Nanobody recognition of a bacterial 8-oxo-dGTP diphosphatase

The target was an 8-oxo-dGTP diphosphatase from Eubacteriales, a type of enzyme that clears oxidized guanine nucleotides before they can enter DNA.

Target sequence: MKHYYVTAAILINNGEILCMQRGPSKYEYVAYKYEFPGGKVEESESLEGCLQRELKEEMGIVVEIMPEQFFMTVEHSYPDFAITMHTYICPVNTREFIMHEHKDFKWLPKEKISVLDWADADKPIVESLLKSEVV

Starting nanobody sequence: EVQLVESGGGVVQPGGSLRLSCVASRISIRKSIMAWYRQTPGNQRDWLATILGEDFLNYADSVKGRFTVSRDNAKNTVYLQMNSLRPEDTALYYCRDAINKYWGQGTLVTVSS

Predicted starting complex, target first:
């Protein structure tokens, strides 16, 4: 079974969290699901550096990711692959971005994010955010 | 304006303990990501510890098991309990508000015989 190491960003602006919808996928269990933006860690890349690169590539935004921003790690097994996902809280000054990869997005207050159809690996992050006083 | 004020630094012998405090004003630490960093002359600030909500505490490997970050929401204060101190822990210690991106002015810790 393939195992991917990924990073993801919990982007926060004005007390709301960015939730992004995936497009089509050959894996029905993630197609059109909501997720936190990010991507796969490449060889010799730090987690923070990976997330900075992925946000620039996927959304055209430049943000600094610091170790202090680490939120949690999720281990999840899908039918065809497993992932280890490291997440970071990323406060931003603007909601402006370019949507290169995702189908749709919503900025939502913490109390309303659970209404979305999240990919299974992202659900523990949603649950933890609901219990956290950070947002 | 957000203000972070560190205190509790001082001179201590190796193996000793100190408790640092960081009092915040104009923000609620409950709703922020609070962190401790330290800096030696000529070097960048090194991350030490972060407190995120009730359930999420992170530490740098260099201090794990010796330092404990905590907070008192009623006093709007973050603490760093430092045990088993070593000469290499000598540094200026900073409190950081990661959400609002503010730094305190620092408190000096000197570990020497």
């Amino acid at each position: 079974m393939k195992h991917y190491y990924v990073t993801a960003a919990i982007l926060i602006n004005n007390g709301e969290i960015l939730c992004m919808q995936r497009g089509p996928s050959k894996y029905e269990y993630v197609a059109y699901k909501y997720e936190f933006p990010g991507g796969k860690v490449e060889e010799s890349e730090s987690l923070e550096g990976c997330l900075q690169r992925e946000l620039k590539e996927e959304m055209g935004i430049v943000v600094e990711i610091m170790p202090e921003q680490f939120f949690m790690t999720v281990e999840h097994s899908y039918p065809d692959f497993a992932i280890t996902m490291h997440t970071y809280i990323c406060p931003v000054n603007t909601r402006e971005f370019i949507m290169h990869e995702h189908k749709d997005f919503k900025w939502l207050p913490k109390e309303k994010i659970s209404v979305l159809d999240w990919a299974d690996a992202d659900k523990p992050i949603v649950e933890s955010l609901l219990k956290s006083e950070v947002v | 304006e957000v203000q972070l004020v560190e205190s509790g630094g001082g001179v201590v012998q190796p193996g000793g303990s100190l408790r640092l405090s960081c009092v915040a004003s104009r923000i609620s630490i409950r709703k922020s990501i609070m962190a401790w960093y330290r800096q030696t002359p000529g070097n960048q600030r090194d991350w030490l510890a972060t407190i995120l909500g009730e359930d999420f505490l992170n530490y740098a490997d260099s201090v794990k098991g010796r330092f404990t970050v905590s907070r008192d929401n009623a006093k709007n204060t973050v603490y760093l309990q430092m045990n088993s101190l070593r000469p290499e822990d000598t540094a200026l210690y900073y409190c950081r508000d990661a959400i609002n991106k503010y730094w305190g002015q620092g408190t000096l810790v000197t570990v020497s015989s």

The site on the target comprised E64, the stretch from M66 to F71, the strand residues I89 and P91, and, near the C terminus, S128 and K131 to V134. Both chains are numbered sequentially, without an antibody scheme. All structures and outcomes here were computed, and none was measured in the laboratory.

In the starting complex, binder residues A35, Y37, W47, T50, R96 and A98 surrounded target E68, while I33, L52, F56 and N58 of the binder lay against a largely hydrophobic surface nearby. Each mutant was made from and compared with the reference, meaning the best design up to that point.

1. Substituting L to F at position 52 in CDR2 and A to R at position 98 in CDR3 gave much lower predicted affinity. L52 had rested against target F71, and A98 against target E68. The mutant could not be placed reliably. Either larger side chain may have crowded the interface, but their effects could not be separated.

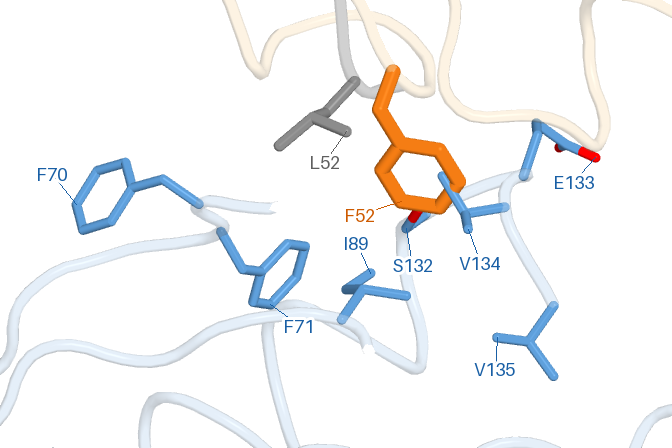
L to F at position 52, laid onto the reference pose, with the old side chain gray, the new one orange and target residues including F71, I89 and V134 blue. The close-ups each come from a single predicted structure, whose polar contacts are dashed; only those that persist from model to model count as bonds in the text.

2. With G to L at position 53 in CDR2, predicted affinity was lower. The glycine had only grazed target V134, and the mutant's binding mode was uncertain. The loop may have needed glycine's small size or backbone freedom.

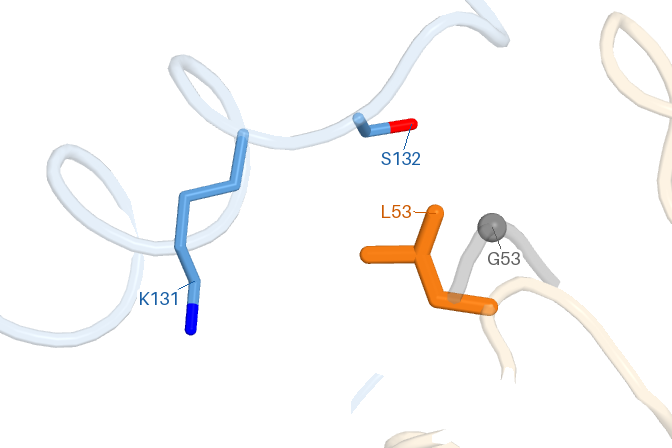
G to L at position 53, with target K131 and S132.

3. The substitution R to N at position 96 in CDR3 lowered predicted affinity sharply. Arginine had formed a salt bridge with target E68, which a short, neutral asparagine probably could not make up for. No dependable model of the complex emerged.

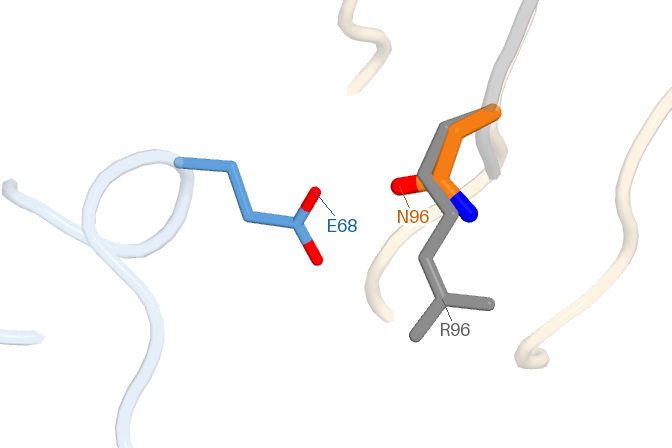
R to N at position 96, laid onto the reference pose, with target E68.

4. Combining S to N at position 32 in CDR1 with F to Q at position 56 in CDR2 gave higher predicted affinity, and this mutant became the reference. Residue 32 remained in marginal contact with target V134. F56 had leaned on target F71, M72 and S128, whereas Q56 only brushed F71, S128, S132 and E133. Binder I33 also gained contact with target E68. Glutamine may have suited this partly polar edge, although neither substitution was tested alone.

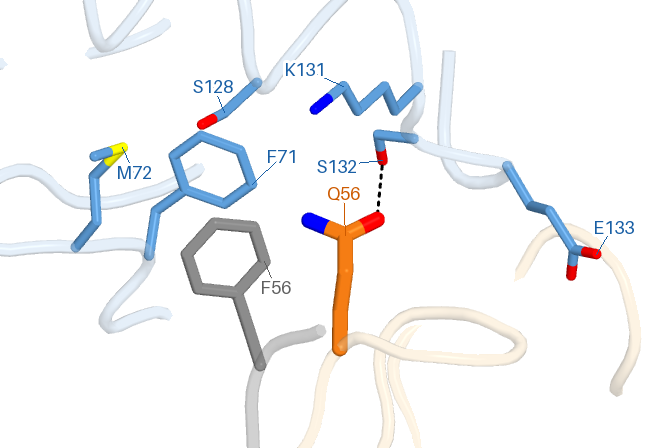
F to Q at position 56, with target F71, M72, S128, S132 and E133.

5. For A to G at position 98, predicted affinity was much higher, and the substitution was carried forward. Alanine had pressed against target E68, which glycine scarcely reached. Binder Y37 gained contact with target M66, while binder T50 lost its hydrogen bond to the E68 backbone. Removing the methyl group may have eased the fit around the glutamate, though the contacts alone did not explain so large a gain.

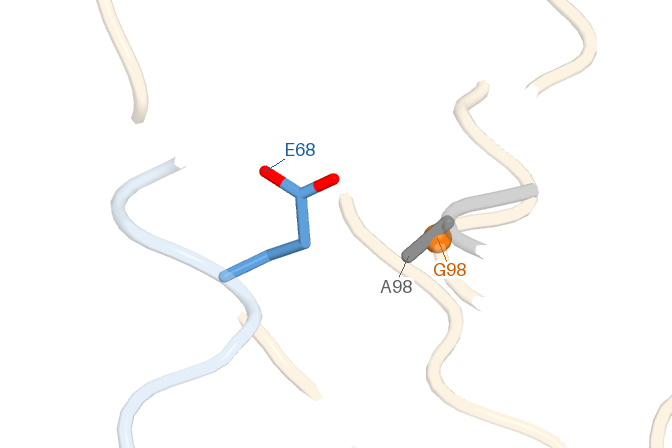
A to G at position 98, with target E68.

6. Changing I to V at position 99 in CDR3 left predicted affinity about the same, and the reference was kept. Both side chains lay against target P91, so the extra carbon seemed dispensable. A new salt bridge from binder R96 to target E64, and contact between binder E54 and target E133, brought no net benefit.

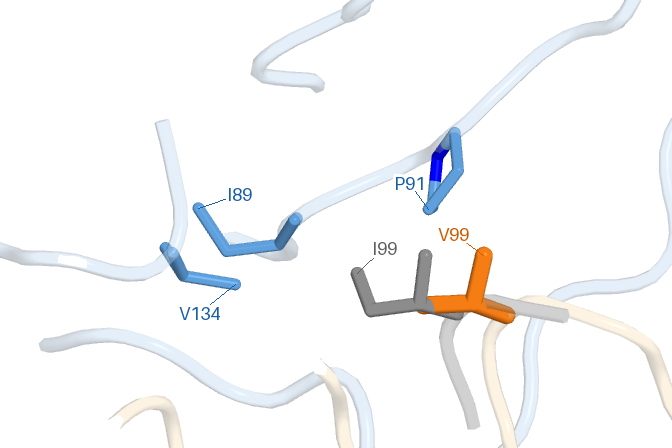
I to V at position 99, with target I89, P91 and V134.

7. The mutant with L to K at position 57 in CDR2 had higher predicted affinity and became the reference. Neither residue contacted the target consistently, suggesting an indirect effect. Binder T50 regained its hydrogen bond to the target E68 backbone, Q56 formed one to the backbone of target S128, and L52 reached target I89. A close approach between the like charges of binder E54 and target E133 disappeared. These changes may have outweighed the lost contacts of I33 with target V134 and Y37 with target M66.

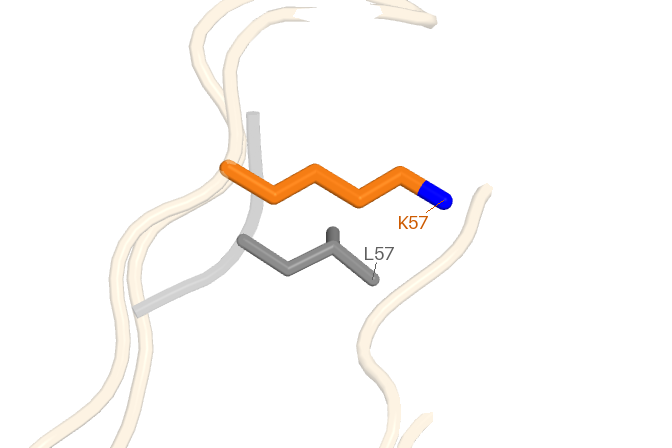
L to K at position 57, with no target residue near enough to be drawn.

8. After K to H at position 31 in CDR1, predicted affinity was essentially unchanged, and lysine was retained. K31 had touched target E133 and hydrogen-bonded to it through the binder backbone, whereas histidine bonded to the backbone of E133. The exchange appeared roughly even, although the binder's L52 and Q56 lost their links to target I89 and S128.

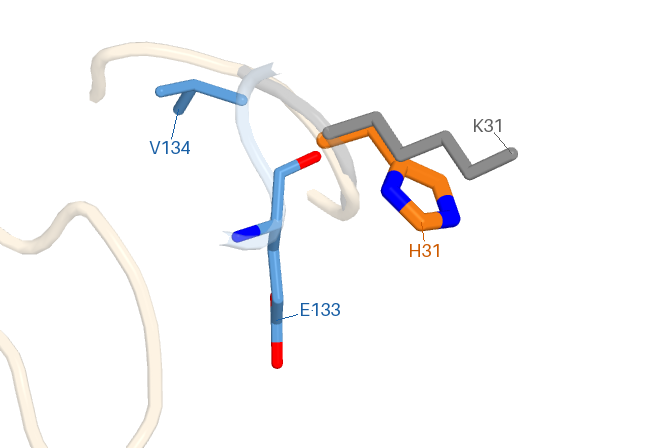
K to H at position 31, with target E133 and V134.

9. Substituting N to V at position 58 in CDR2 made predicted affinity much lower. Valine preserved the packing against target F70, but its side chain could not reproduce asparagine's hydrogen bonds to the backbone of F70 and F71, the likely cause of the drop. Binder Q56 also lost its bond to target S128, and binder E54 again approached target E133.

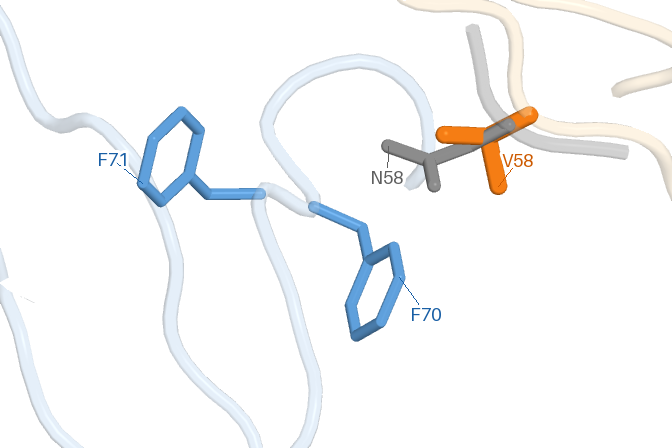
N to V at position 58, with target F70 and F71.

10. With G to I at position 53, predicted affinity was far lower. In this reference the glycine lightly touched target E133, and the mutant had no trustworthy placement. As with leucine, a bulky side chain seemed ill suited to this point in the loop.

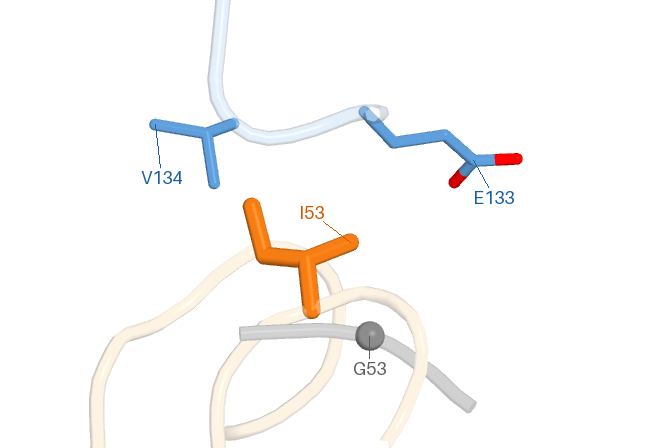
G to I at position 53, with target E133 and V134.

11. The substitution T to I at position 50 in CDR2 greatly lowered predicted affinity. Threonine had both packed against target E68 and hydrogen-bonded to its backbone. Isoleucine added bulk and removed the hydroxyl, but the modelled complex was too uncertain to show which mattered.

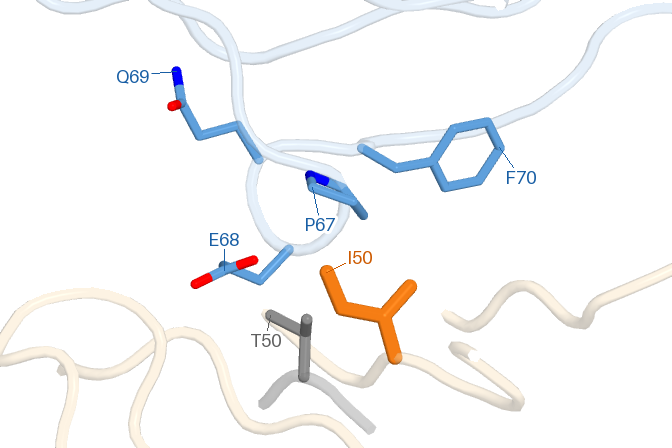
T to I at position 50, with target P67, E68, Q69 and F70.

12. For T to V at position 50, predicted affinity was also much lower. Valine, nearly the same shape as threonine, kept the packing against target E68 without the hydrogen bond, which pointed to the hydroxyl as the important feature. Binder L52 also parted from target F71 and I89, and Q56 lost its bond to target S128.

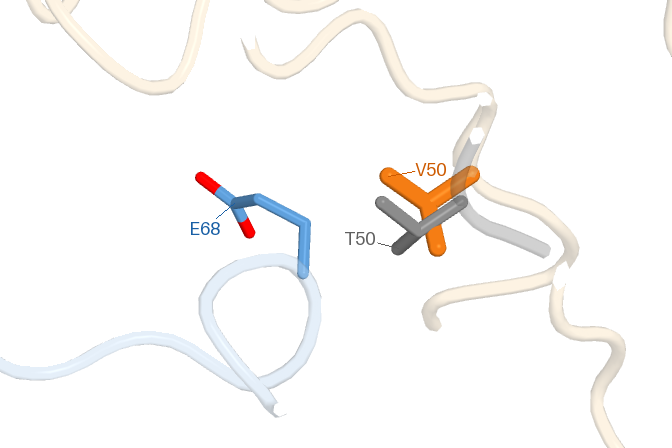
T to V at position 50, with target E68.

13. Changing E to R at position 54 in CDR2 gave lower predicted affinity. The glutamate had hardly met target E133, whereas arginine lay against it and formed a salt bridge, and binder R30 formed another. However, binder Q56 traded its hydrogen bonds to target S128 and S132 for one to the F71 backbone, and L52 lost target I89. The new charge pairs apparently did not repay this rearrangement.

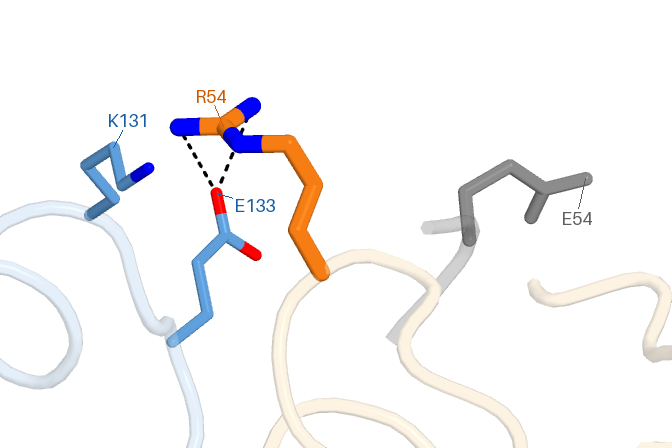
E to R at position 54, with the reference laid onto the mutant's pose beside target K131 and E133.

14. Together, T to D at position 50 and R to L at position 96 made predicted affinity much lower. The original residues had held target E68 by a backbone hydrogen bond and a salt bridge. No reliable pose was found. Removing a positive charge and adding a negative one near the glutamate could each have contributed.

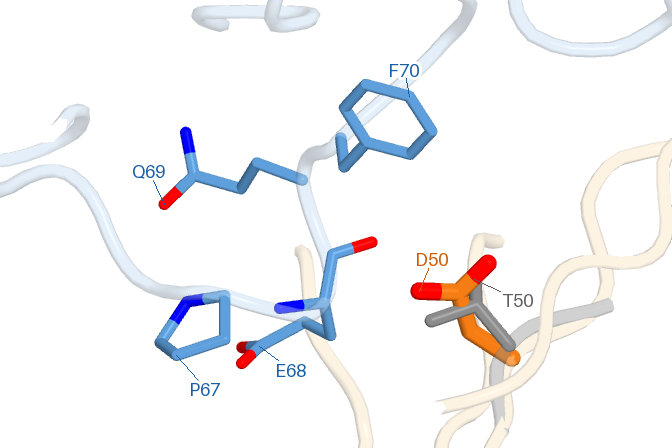
T to D at position 50, laid onto the reference pose, with target P67 to F70.

15. The mutant with I to M at position 33 in CDR1 and Q to F at position 56 had far lower predicted affinity. Methionine kept the contacts with target E68 and I89 and added Q69. Phenylalanine settled against target F71 and V134, giving up glutamine's hydrogen bonds to S128 and S132. Among other shifts, binder L52 lost target F71, and binder R71 lost a salt bridge to target E133, while binder K101 gained one to target E64. The lost polar contacts were a plausible cause, but neither substitution was isolated.

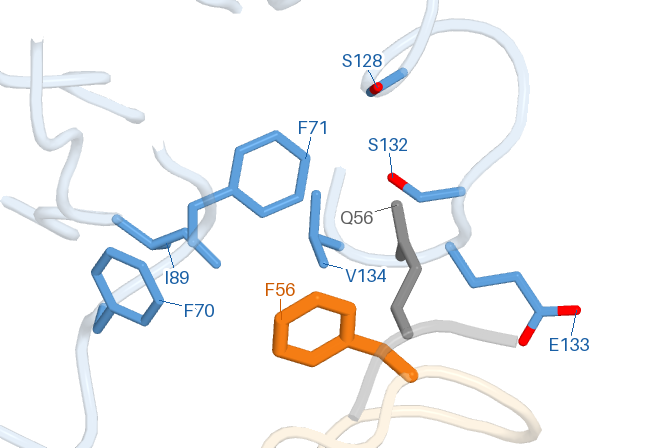
Q to F at position 56, with target residues including F71, S128, S132 and V134.

16. Pairing R to Y at position 96 with G to S at position 98 left predicted affinity about level, and the reference stood. The salt bridge to target E68 gave way to packing by tyrosine, while serine touched E68 and hydrogen-bonded to it. Binder L52 lost target I89. The new contacts may have compensated for the charge, so arginine was not indispensable in this combination.

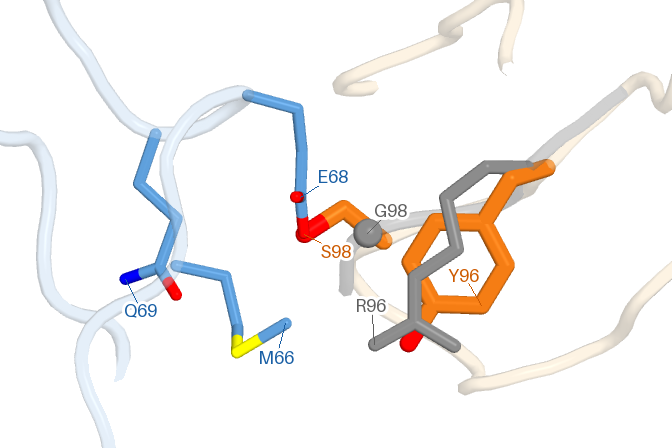
R to Y at position 96 and G to S at position 98, with target M66, E68 and Q69.

17. With N to L at position 58, predicted affinity was much lower. Like valine, leucine stayed against target F70 but lacked the hydrogen bonds to the F70 and F71 backbone. The bonds from binder T50 and Q56 to the target backbone also disappeared, and a new salt bridge from binder R30 to target E133 evidently did not compensate.

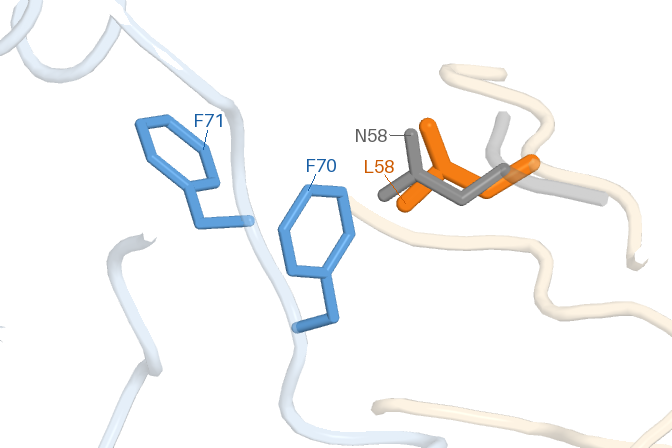
N to L at position 58, with target F70 and F71.

The best design overall was mutant 7, with much higher predicted affinity than the starting nanobody and a confidently modelled interface. It carried S to N at position 32, F to Q at position 56, L to K at position 57 and A to G at position 98.

Final sequence: EVQLVESGGGVVQPGGSLRLSCVASRISIRKNIMAWYRQTPGNQRDWLATILGEDQKNYADSVKGRFTVSRDNAKNTVYLQMNSLRPEDTALYYCRDGINKYWGQGTLVTVSS

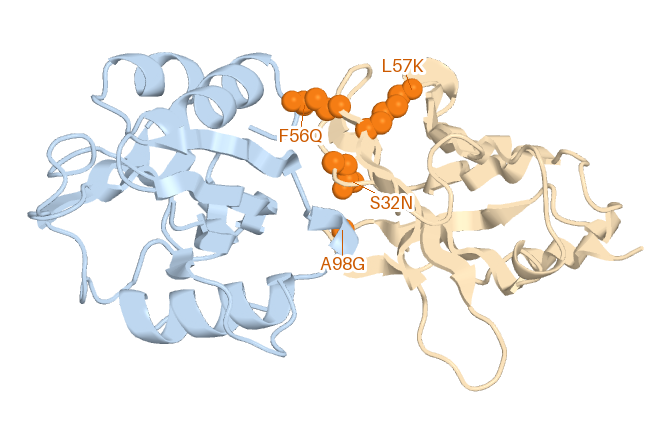
The final complex, with the target pale blue, the binder pale orange and side chains that differ from the start shown as orange spheres.

The predictions favored a binder that enclosed target E68 with I33, A35, Y37 and W47 and gave it polar partners, namely a hydrogen bond from Y37 and a salt bridge from R96. Alongside that arginine, glycine was preferred to alanine at position 98, although Y96 with S98 served about as well. They also favored side chains that hydrogen-bonded to the target backbone: threonine at binder position 50 for E68, asparagine at 58 for F70 and F71, and, less certainly, glutamine at 56 for S128. Binder I33 and L52 covered the hydrophobic patch of target F71, I89 and V134, binder K31 and R71 engaged target E133, and lysine was preferred to leucine at binder position 57, outside the contact surface.

The predictions disfavored hydrophobic replacements at binder positions 50 and 58, bulk at 53, and removal of R96 without another partner for target E68. Added salt bridges, as with arginine at 54, brought no predicted advantage when existing hydrogen bonds and packing were lost with them.